# Minibinder design against holo-[acyl-carrier-protein] synthase

An arginine stands out in this site on bacterial holo-[acyl-carrier-protein] synthase: both helices of the starting minibinder meet it, pairing acids with its charge and laying nonpolar side chains against it. All structures and outcomes here are computed, so statements about binding describe the quality of a modelled interface that no experiment has tested.

Target sequence: MEIIGIGIDLQEIAPFKKQLQNHQQRFFSRLFTAGEREYCESKKNPAQHYAARFCAKEAAVKAVSSRADALITHFEIVSDEKKPKLVISSVEKDRPSFLDEVKFMVTLSHTDQYAVAQVLAFLA

Starting design, 64 residues: DDDEEADAKIIQFLFDKYLREYLGLVAAYGAGSPIAIDFAPKSIRKLPGMARLFKRKREEERRQ

Predicted starting complex, target first:
Amino acid sequence: MEIIGIGIDLQEIAPFKKQLQNHQQRFFSRLFTAGEREYCESKKNPAQHYAARFCAKEAAVKAVSSRADALITHFEIVSDEKKPKLVISSVEKDRPSFLDEVKFMVTLSHTDQYAVAQVLAFLA
Amino acid sequence: DDDEEADAKIIQFLFDKYLREYLGLVAAYGAGSPIAIDFAPKSIRKLPGMARLFKRKREEERRQ
């Protein structure tokens, strides 16, 4: 196992709540996959789930930054009842090829005001 | 046009986040510190790439 890097991000939830209140569908479609949007909008309070996913993708960019110039759209959070997983996006193929070799661990937390995420990037 | 302007507002959202983080690092550690110097390549300098991806998506949407 070779650790590539670790990344962390902190993100206010309020801007995401404002975008939802203003029906800014383009904001969400540009920054999140259809799967991410479906999951977040199934929740009672979508804004915190959106903020957490954005936060995790920002942390992922930082985690791989020594080896790849990634964009947040290169990543996706796949969610189920157990825990979120960070994966390389299946829809955005225009990305550094090195990202396809990387494995990730992610953890998320939030208050009612902020989301925080930490990402460990490594080669198995 | 309206689609280009809407995408530009999203880029502005990202810029505002990254600028605020950068200024916070400068305030805490100084502009010459390794942490502040290293921040821009991980954040602000990726915005042209995001803008290019958004432009590609606008073009794809217009073909449909």

That arginine is target R30. Together with its neighbour R26, it engages a cluster of binder acids, D3, D7 and E61. Binder helix 1 sets I10, F13 and L14 along a hydrophobic surface formed by target P15, F16, F27, L31 and F54, then presents K17, Y18 and R20 to an acidic region around target D9, E12 and E58. Helix 2 crosses target V61, S65 and the stretch from D69 to T73, and reaches the loop residues E92 and D94. Each round modifies the incumbent, the best design so far, and is judged against it. Substitutions always refer to the binder.

Round 1. E21I with G49Y ranks far lower than the starting design. Binder E21, on helix 1, sits near the like charge of target D9, while G49, on helix 2, only grazes target L71. The variant has no reliable pose, so its new contacts are unknown. Tyrosine may be too bulky for a place that held glycine, but its effect cannot be separated from that of the isoleucine.

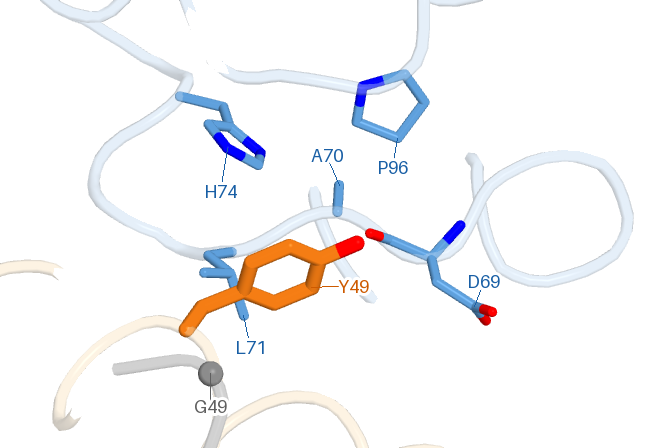
G49Y is overlaid on the earlier pose near target D69, A70 and L71, with the old side chain gray, the new one orange and target residues blue. Each close-up shows one of several predicted models, with close polar atoms joined by dashes; the text goes by what most predictions agree on, which may be fewer bonds.

Round 2. The predicted effect of E21D and K57V is strongly negative. Aspartate keeps the negative charge that lay near target D9, on a shorter side chain. Binder K57 rests against target R30, and valine has less reach and suits a helix less well. Either change could contribute, though no dependable complex emerges to show how.

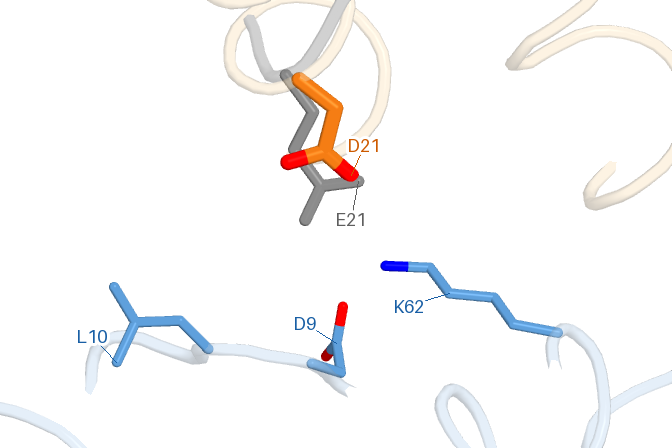
E21D is shown with target D9, L10 and K62.

Round 3. With Y18F and K46L, the design is expected to be a much weaker binder. In the incumbent, Y18 hydrogen-bonds to target E58, and K46 lies across target V61 and L71 while forming a salt bridge with D69. Both substitutions keep hydrophobic bulk and remove a polar tip. The variant cannot be placed with confidence, which suggests that one or both tips matter.

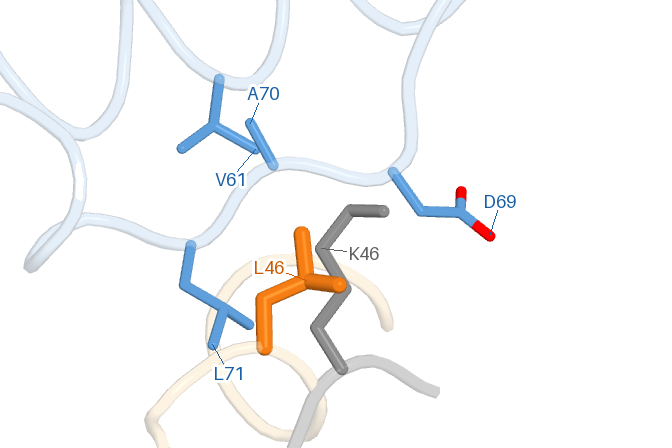
K46L appears beside target V61, D69, A70 and L71.

Round 4. Combining K46I and M50F gives a design that ranks far lower. Binder I46 loses the salt bridge to target D69 and only brushes V61, A70 and L71. Binder F50 keeps methionine's contacts with target L71 and I72 but not with T73. Helix 2 appears more loosely seated, perhaps because a short, branched isoleucine cannot span the surface that lysine covers.

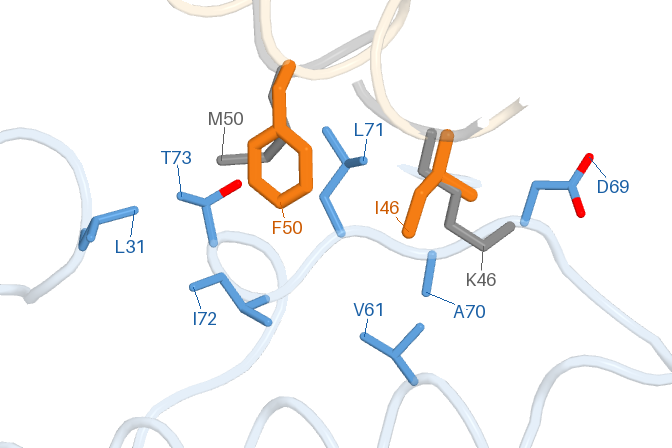
K46I and M50F are drawn with target L31, V61 and D69 through T73.

Round 5. L53M and E61Q have a large negative predicted effect. In the incumbent, L53 leans on target E92, and E61 forms salt bridges with target R26 and R30. Glutamine has roughly the shape of glutamate without its charge, so weaker attraction to the arginines is a plausible cause. With no trustworthy pose, the part played by methionine stays open.

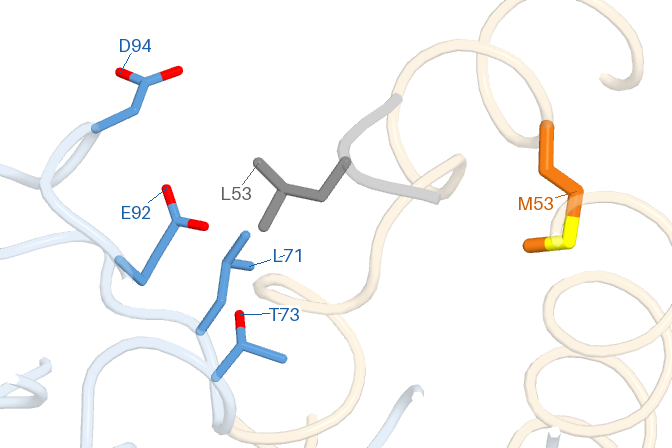
L53M is superimposed on the earlier pose among target L71, T73, E92 and D94.

Round 6. The variant carrying E21Q and E61L ranks far below the incumbent. Neutralizing binder position 21 should ease repulsion from target D9, but leucine at 61 cannot pair with the charges of target R26 and R30. The modelled placement is uncertain, and any benefit from the first substitution may be hidden by the cost of the second.

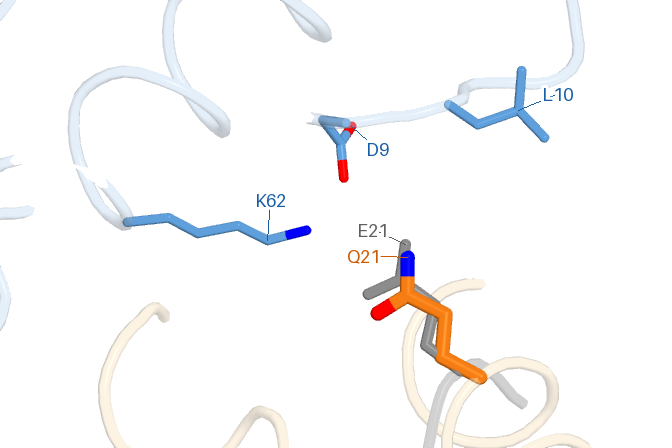
E21Q is seen alongside target D9, L10 and K62.

Round 7. D3E together with K42S is expected to make a much weaker binder. Binder D3 forms a salt bridge with target R26, and K42 lies against target S65. Glutamate preserves the charge but holds it farther out, while serine gives up lysine's length and charge. No convincing pose is found, and the earlier contacts do not clearly explain so large a drop.

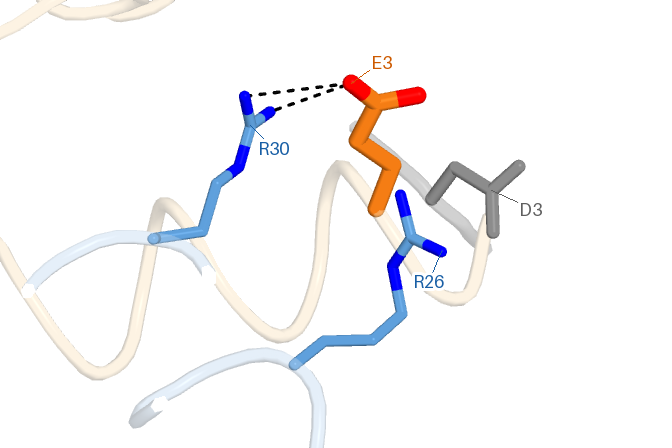
D3E is shown next to target R26 and R30.

Round 8. For D3N and Y18K, the predicted effect is sharply negative. Asparagine removes the charge that binder D3 offers target R26. Lysine replaces the ring and hydroxyl with which binder Y18 meets target E58. Although lysine could in principle pair with that glutamate, the variant settles into no reliable arrangement, and the starting design remains the incumbent.

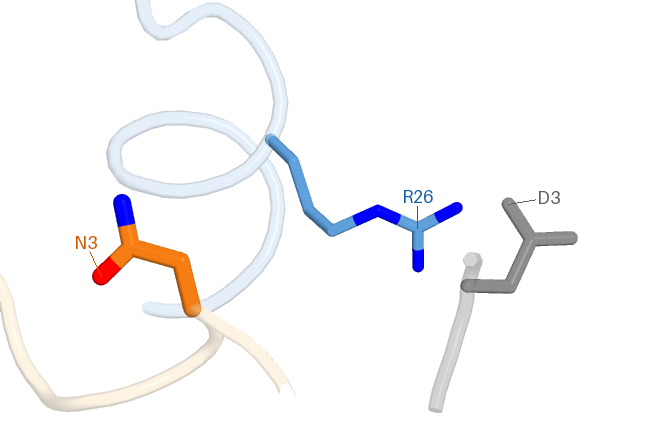
D3N is laid onto the earlier pose beside target R26.

Round 9. D3N with M50Y ranks higher, and both substitutions enter the new incumbent. Binder N3 stays against target R26, with a hydrogen bond in place of the salt bridge. Binder Y50 contacts target L71 and I72, giving up T73 but adding a hydrogen bond to the I72 backbone. Elsewhere, binder K42 gains contact with target K62, and K46 hydrogen-bonds to the backbone of target A70. The phenylalanine of round 4 makes no such bond to I72, so the tyrosine hydroxyl may help, though neither substitution is tested alone. The result also suggests that Y18K is the main liability in round 8.

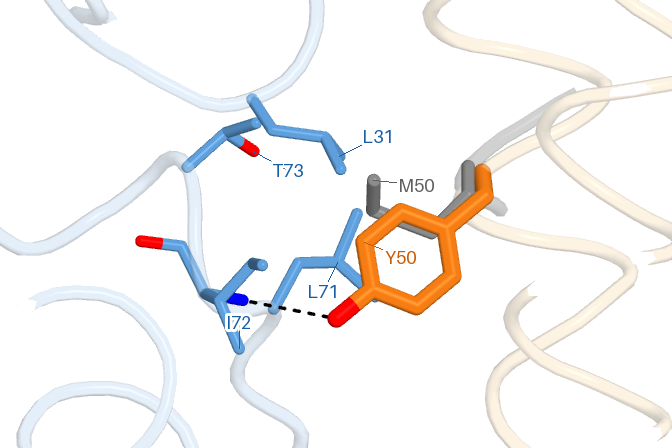
M50Y is pictured with target L31, L71, I72 and T73.

Round 10. I10H and Y50N yield what is expected to be a far weaker binder than the new incumbent. Binder I10 nestles among target R26, F27, R30 and L31, and Y50 covers target L71 and I72. Histidine is more polar than isoleucine, and asparagine is much smaller than tyrosine. Lost hydrophobic contact on both helices is a reasonable inference, although the variant has no credible pose to confirm it.

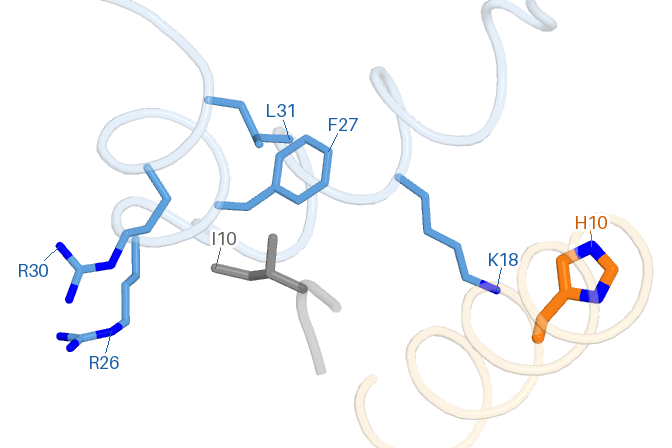
I10H is overlaid on the earlier pose with target R26, F27, R30 and L31.

Round 11. Y50W plus K57E ranks much lower. Tryptophan spreads farther, reaching target L31 and T73, but lacks the hydrogen bond to the I72 backbone. Binder K57, which in this incumbent touches target R30 and pairs with E92, becomes an acid that pairs with R30 and sits near the like charge of E92. Binder F54 gains a backbone hydrogen bond to target R30. Meanwhile, binder I10 parts from target R26, K42 from target K62, and K46 loses its salt bridge to target D69. These scattered losses seem to outweigh the gains.

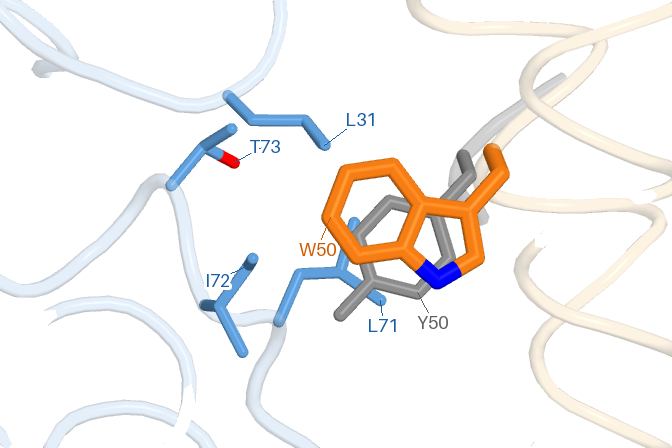
Y50W is displayed against target L31, L71, I72 and T73.

Round 12. The predicted effect of F13Y with R58Y is heavily negative. Binder F13 occupies a nonpolar patch of target P15, F16, F27 and F54, whereas R58 hardly reaches target R26 and R30. Burying a hydroxyl in that patch without a partner could be costly. The variant's placement is unresolved, however, and the change at 58 may also contribute.

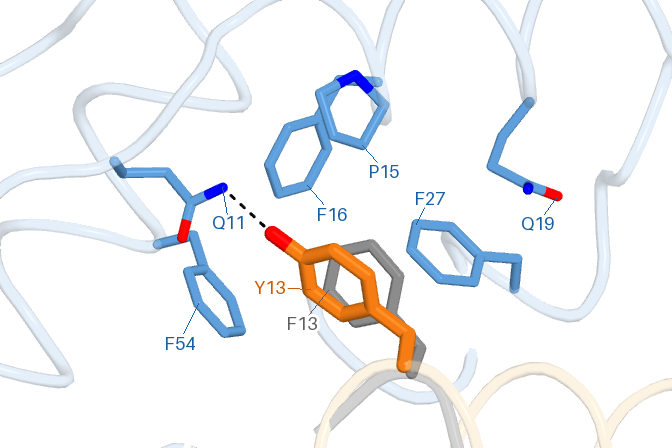
F13Y is shown among target P15, F16, Q19, F27 and F54.

Round 13. A design with N3K and F13L is expected to bind much more weakly. Binder K3 still touches target R26, but loses the hydrogen bond and brings positive charge close to R30. Binder L13 retains target P15, F16 and F54 while missing F27. Binder A6 picks up contact with target R26, but D7 loses its salt bridge to that arginine and I10 no longer touches it. Binder K17 also slips off target E58. Repulsion and a less filled patch may together unsettle helix 1.

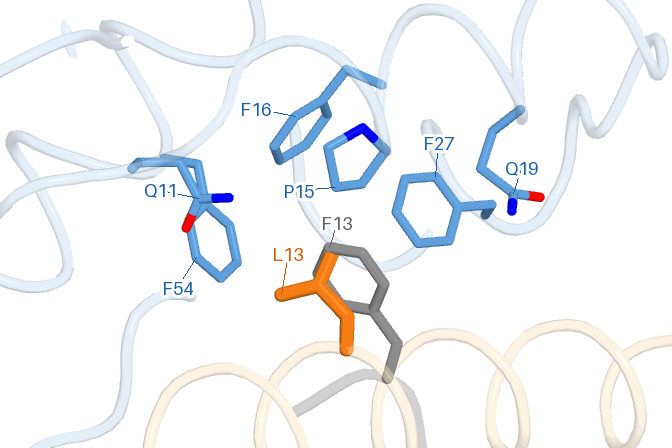
F13L appears with target P15, F16, Q19, F27 and F54.

Round 14. E21R and E61D rank far lower as a pair. Although binder E21 lies near target D9, in this incumbent it also forms a salt bridge with target K62, so arginine could trade one repulsion for another. Aspartate at binder position 61 keeps the charge but may fall short of target R26 and R30. Both readings are tentative, since the complex is not confidently modelled.

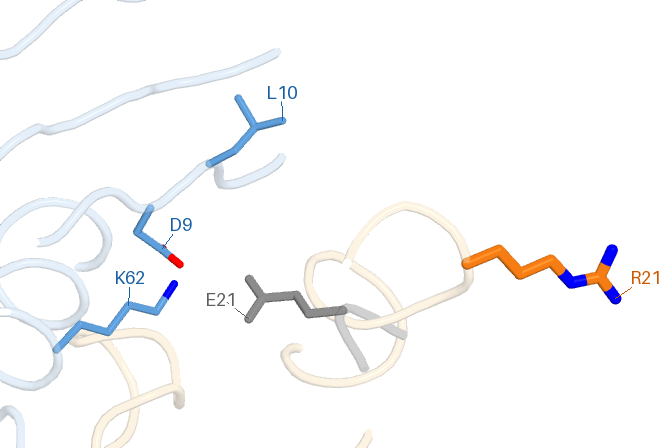
E21R is superimposed on the earlier pose near target D9, L10 and K62.

Round 15. P48Q with K57L has a positive predicted effect, and both substitutions are carried forward. Binder position 48 makes no persistent target contact before or after, but removing proline may let helix 2 form more regularly. Binder L57 keeps the contact with target R30 and gives up the salt bridge to E92, leaving an uncharged side chain beside the arginine. Nearby, binder R45 now pairs with target D69, and K42 hydrogen-bonds to target S65 while leaving K62. Binder K46 releases target D69 and the A70 backbone and pairs with E58. The gain may come from this rearrangement, and it cannot be assigned to either substitution alone.

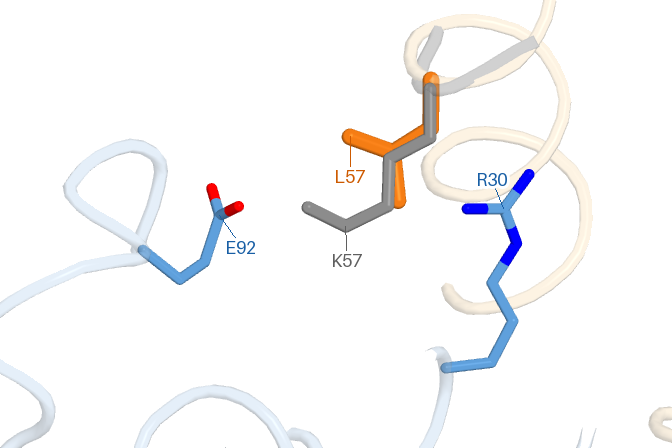
K57L is drawn with target R30 and E92.

Round 16. With D7E and K46E, the variant ranks far lower and the incumbent stands. Binder D7 forms salt bridges with target R26 and R30, a geometry that a longer acid might disturb. Binder K46 lies over target V61 and L71 and pairs with E58, so reversing its charge would probably set acid against acid. No reliable pose is available to distinguish these explanations.

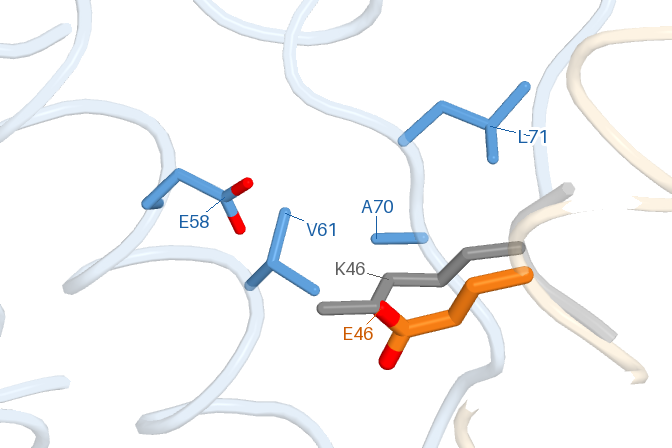
K46E is shown beside target E58, V61, A70 and L71.

The best design overall comes from round 15 and carries D3N, P48Q, M50Y and K57L. It ranks far higher than the starting design, and its interface is predicted with confidence.

Final design: DDNEEADAKIIQFLFDKYLREYLGLVAAYGAGSPIAIDFAPKSIRKLQGYARLFKRLREEERRQ

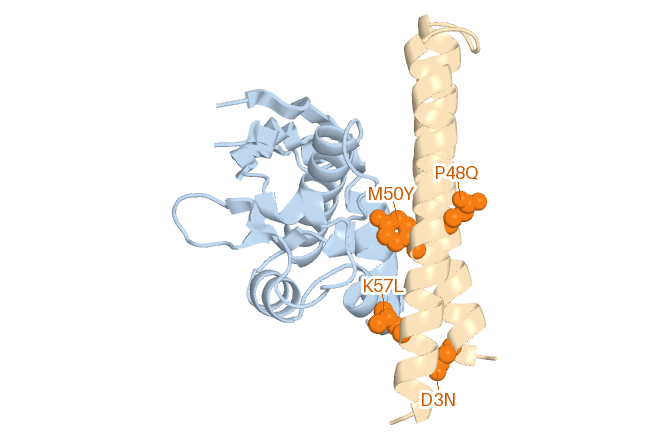
The whole final complex is shown with the target pale blue, the binder pale orange and the side chains changed by D3N, P48Q, M50Y and K57L as orange spheres.

On helix 1, the predictions favor a hydrophobic centre with polar flanks. Binder I10, F13 and L14 cover the target's phenylalanine-rich surface, with an unsubstituted aromatic ring at 13. Binder K17 and R20 answer the charges of target D9 and E12, and Y18 offers a hydrogen bond to target E58. Around target R26 and R30, the preferred binder residues are aspartate at 7, glutamate at 61, a neutral amide at 3 and nonpolar side chains at 54 and 57.

On helix 2, the favored design has tyrosine at 50, combining contact with target L71 and I72 with a backbone hydrogen bond, and glutamine in place of proline at 48. Long basic side chains at binder positions 42, 45, 46 and 56 serve target S65, D69, E58 and the E92 and D94 loop, respectively.

Because substitutions come in pairs, the cautions for individual binder positions are inferences. The predictions argue against polar groups at 10 or 13, a smaller side chain at 13, positive charge at 3, bulk at 49, and replacing Y18 or K46. Every variant that alters E21 or E61 also ranks far lower, so the predictions favor keeping both glutamates, even though E21 sits beside a like charge on the target.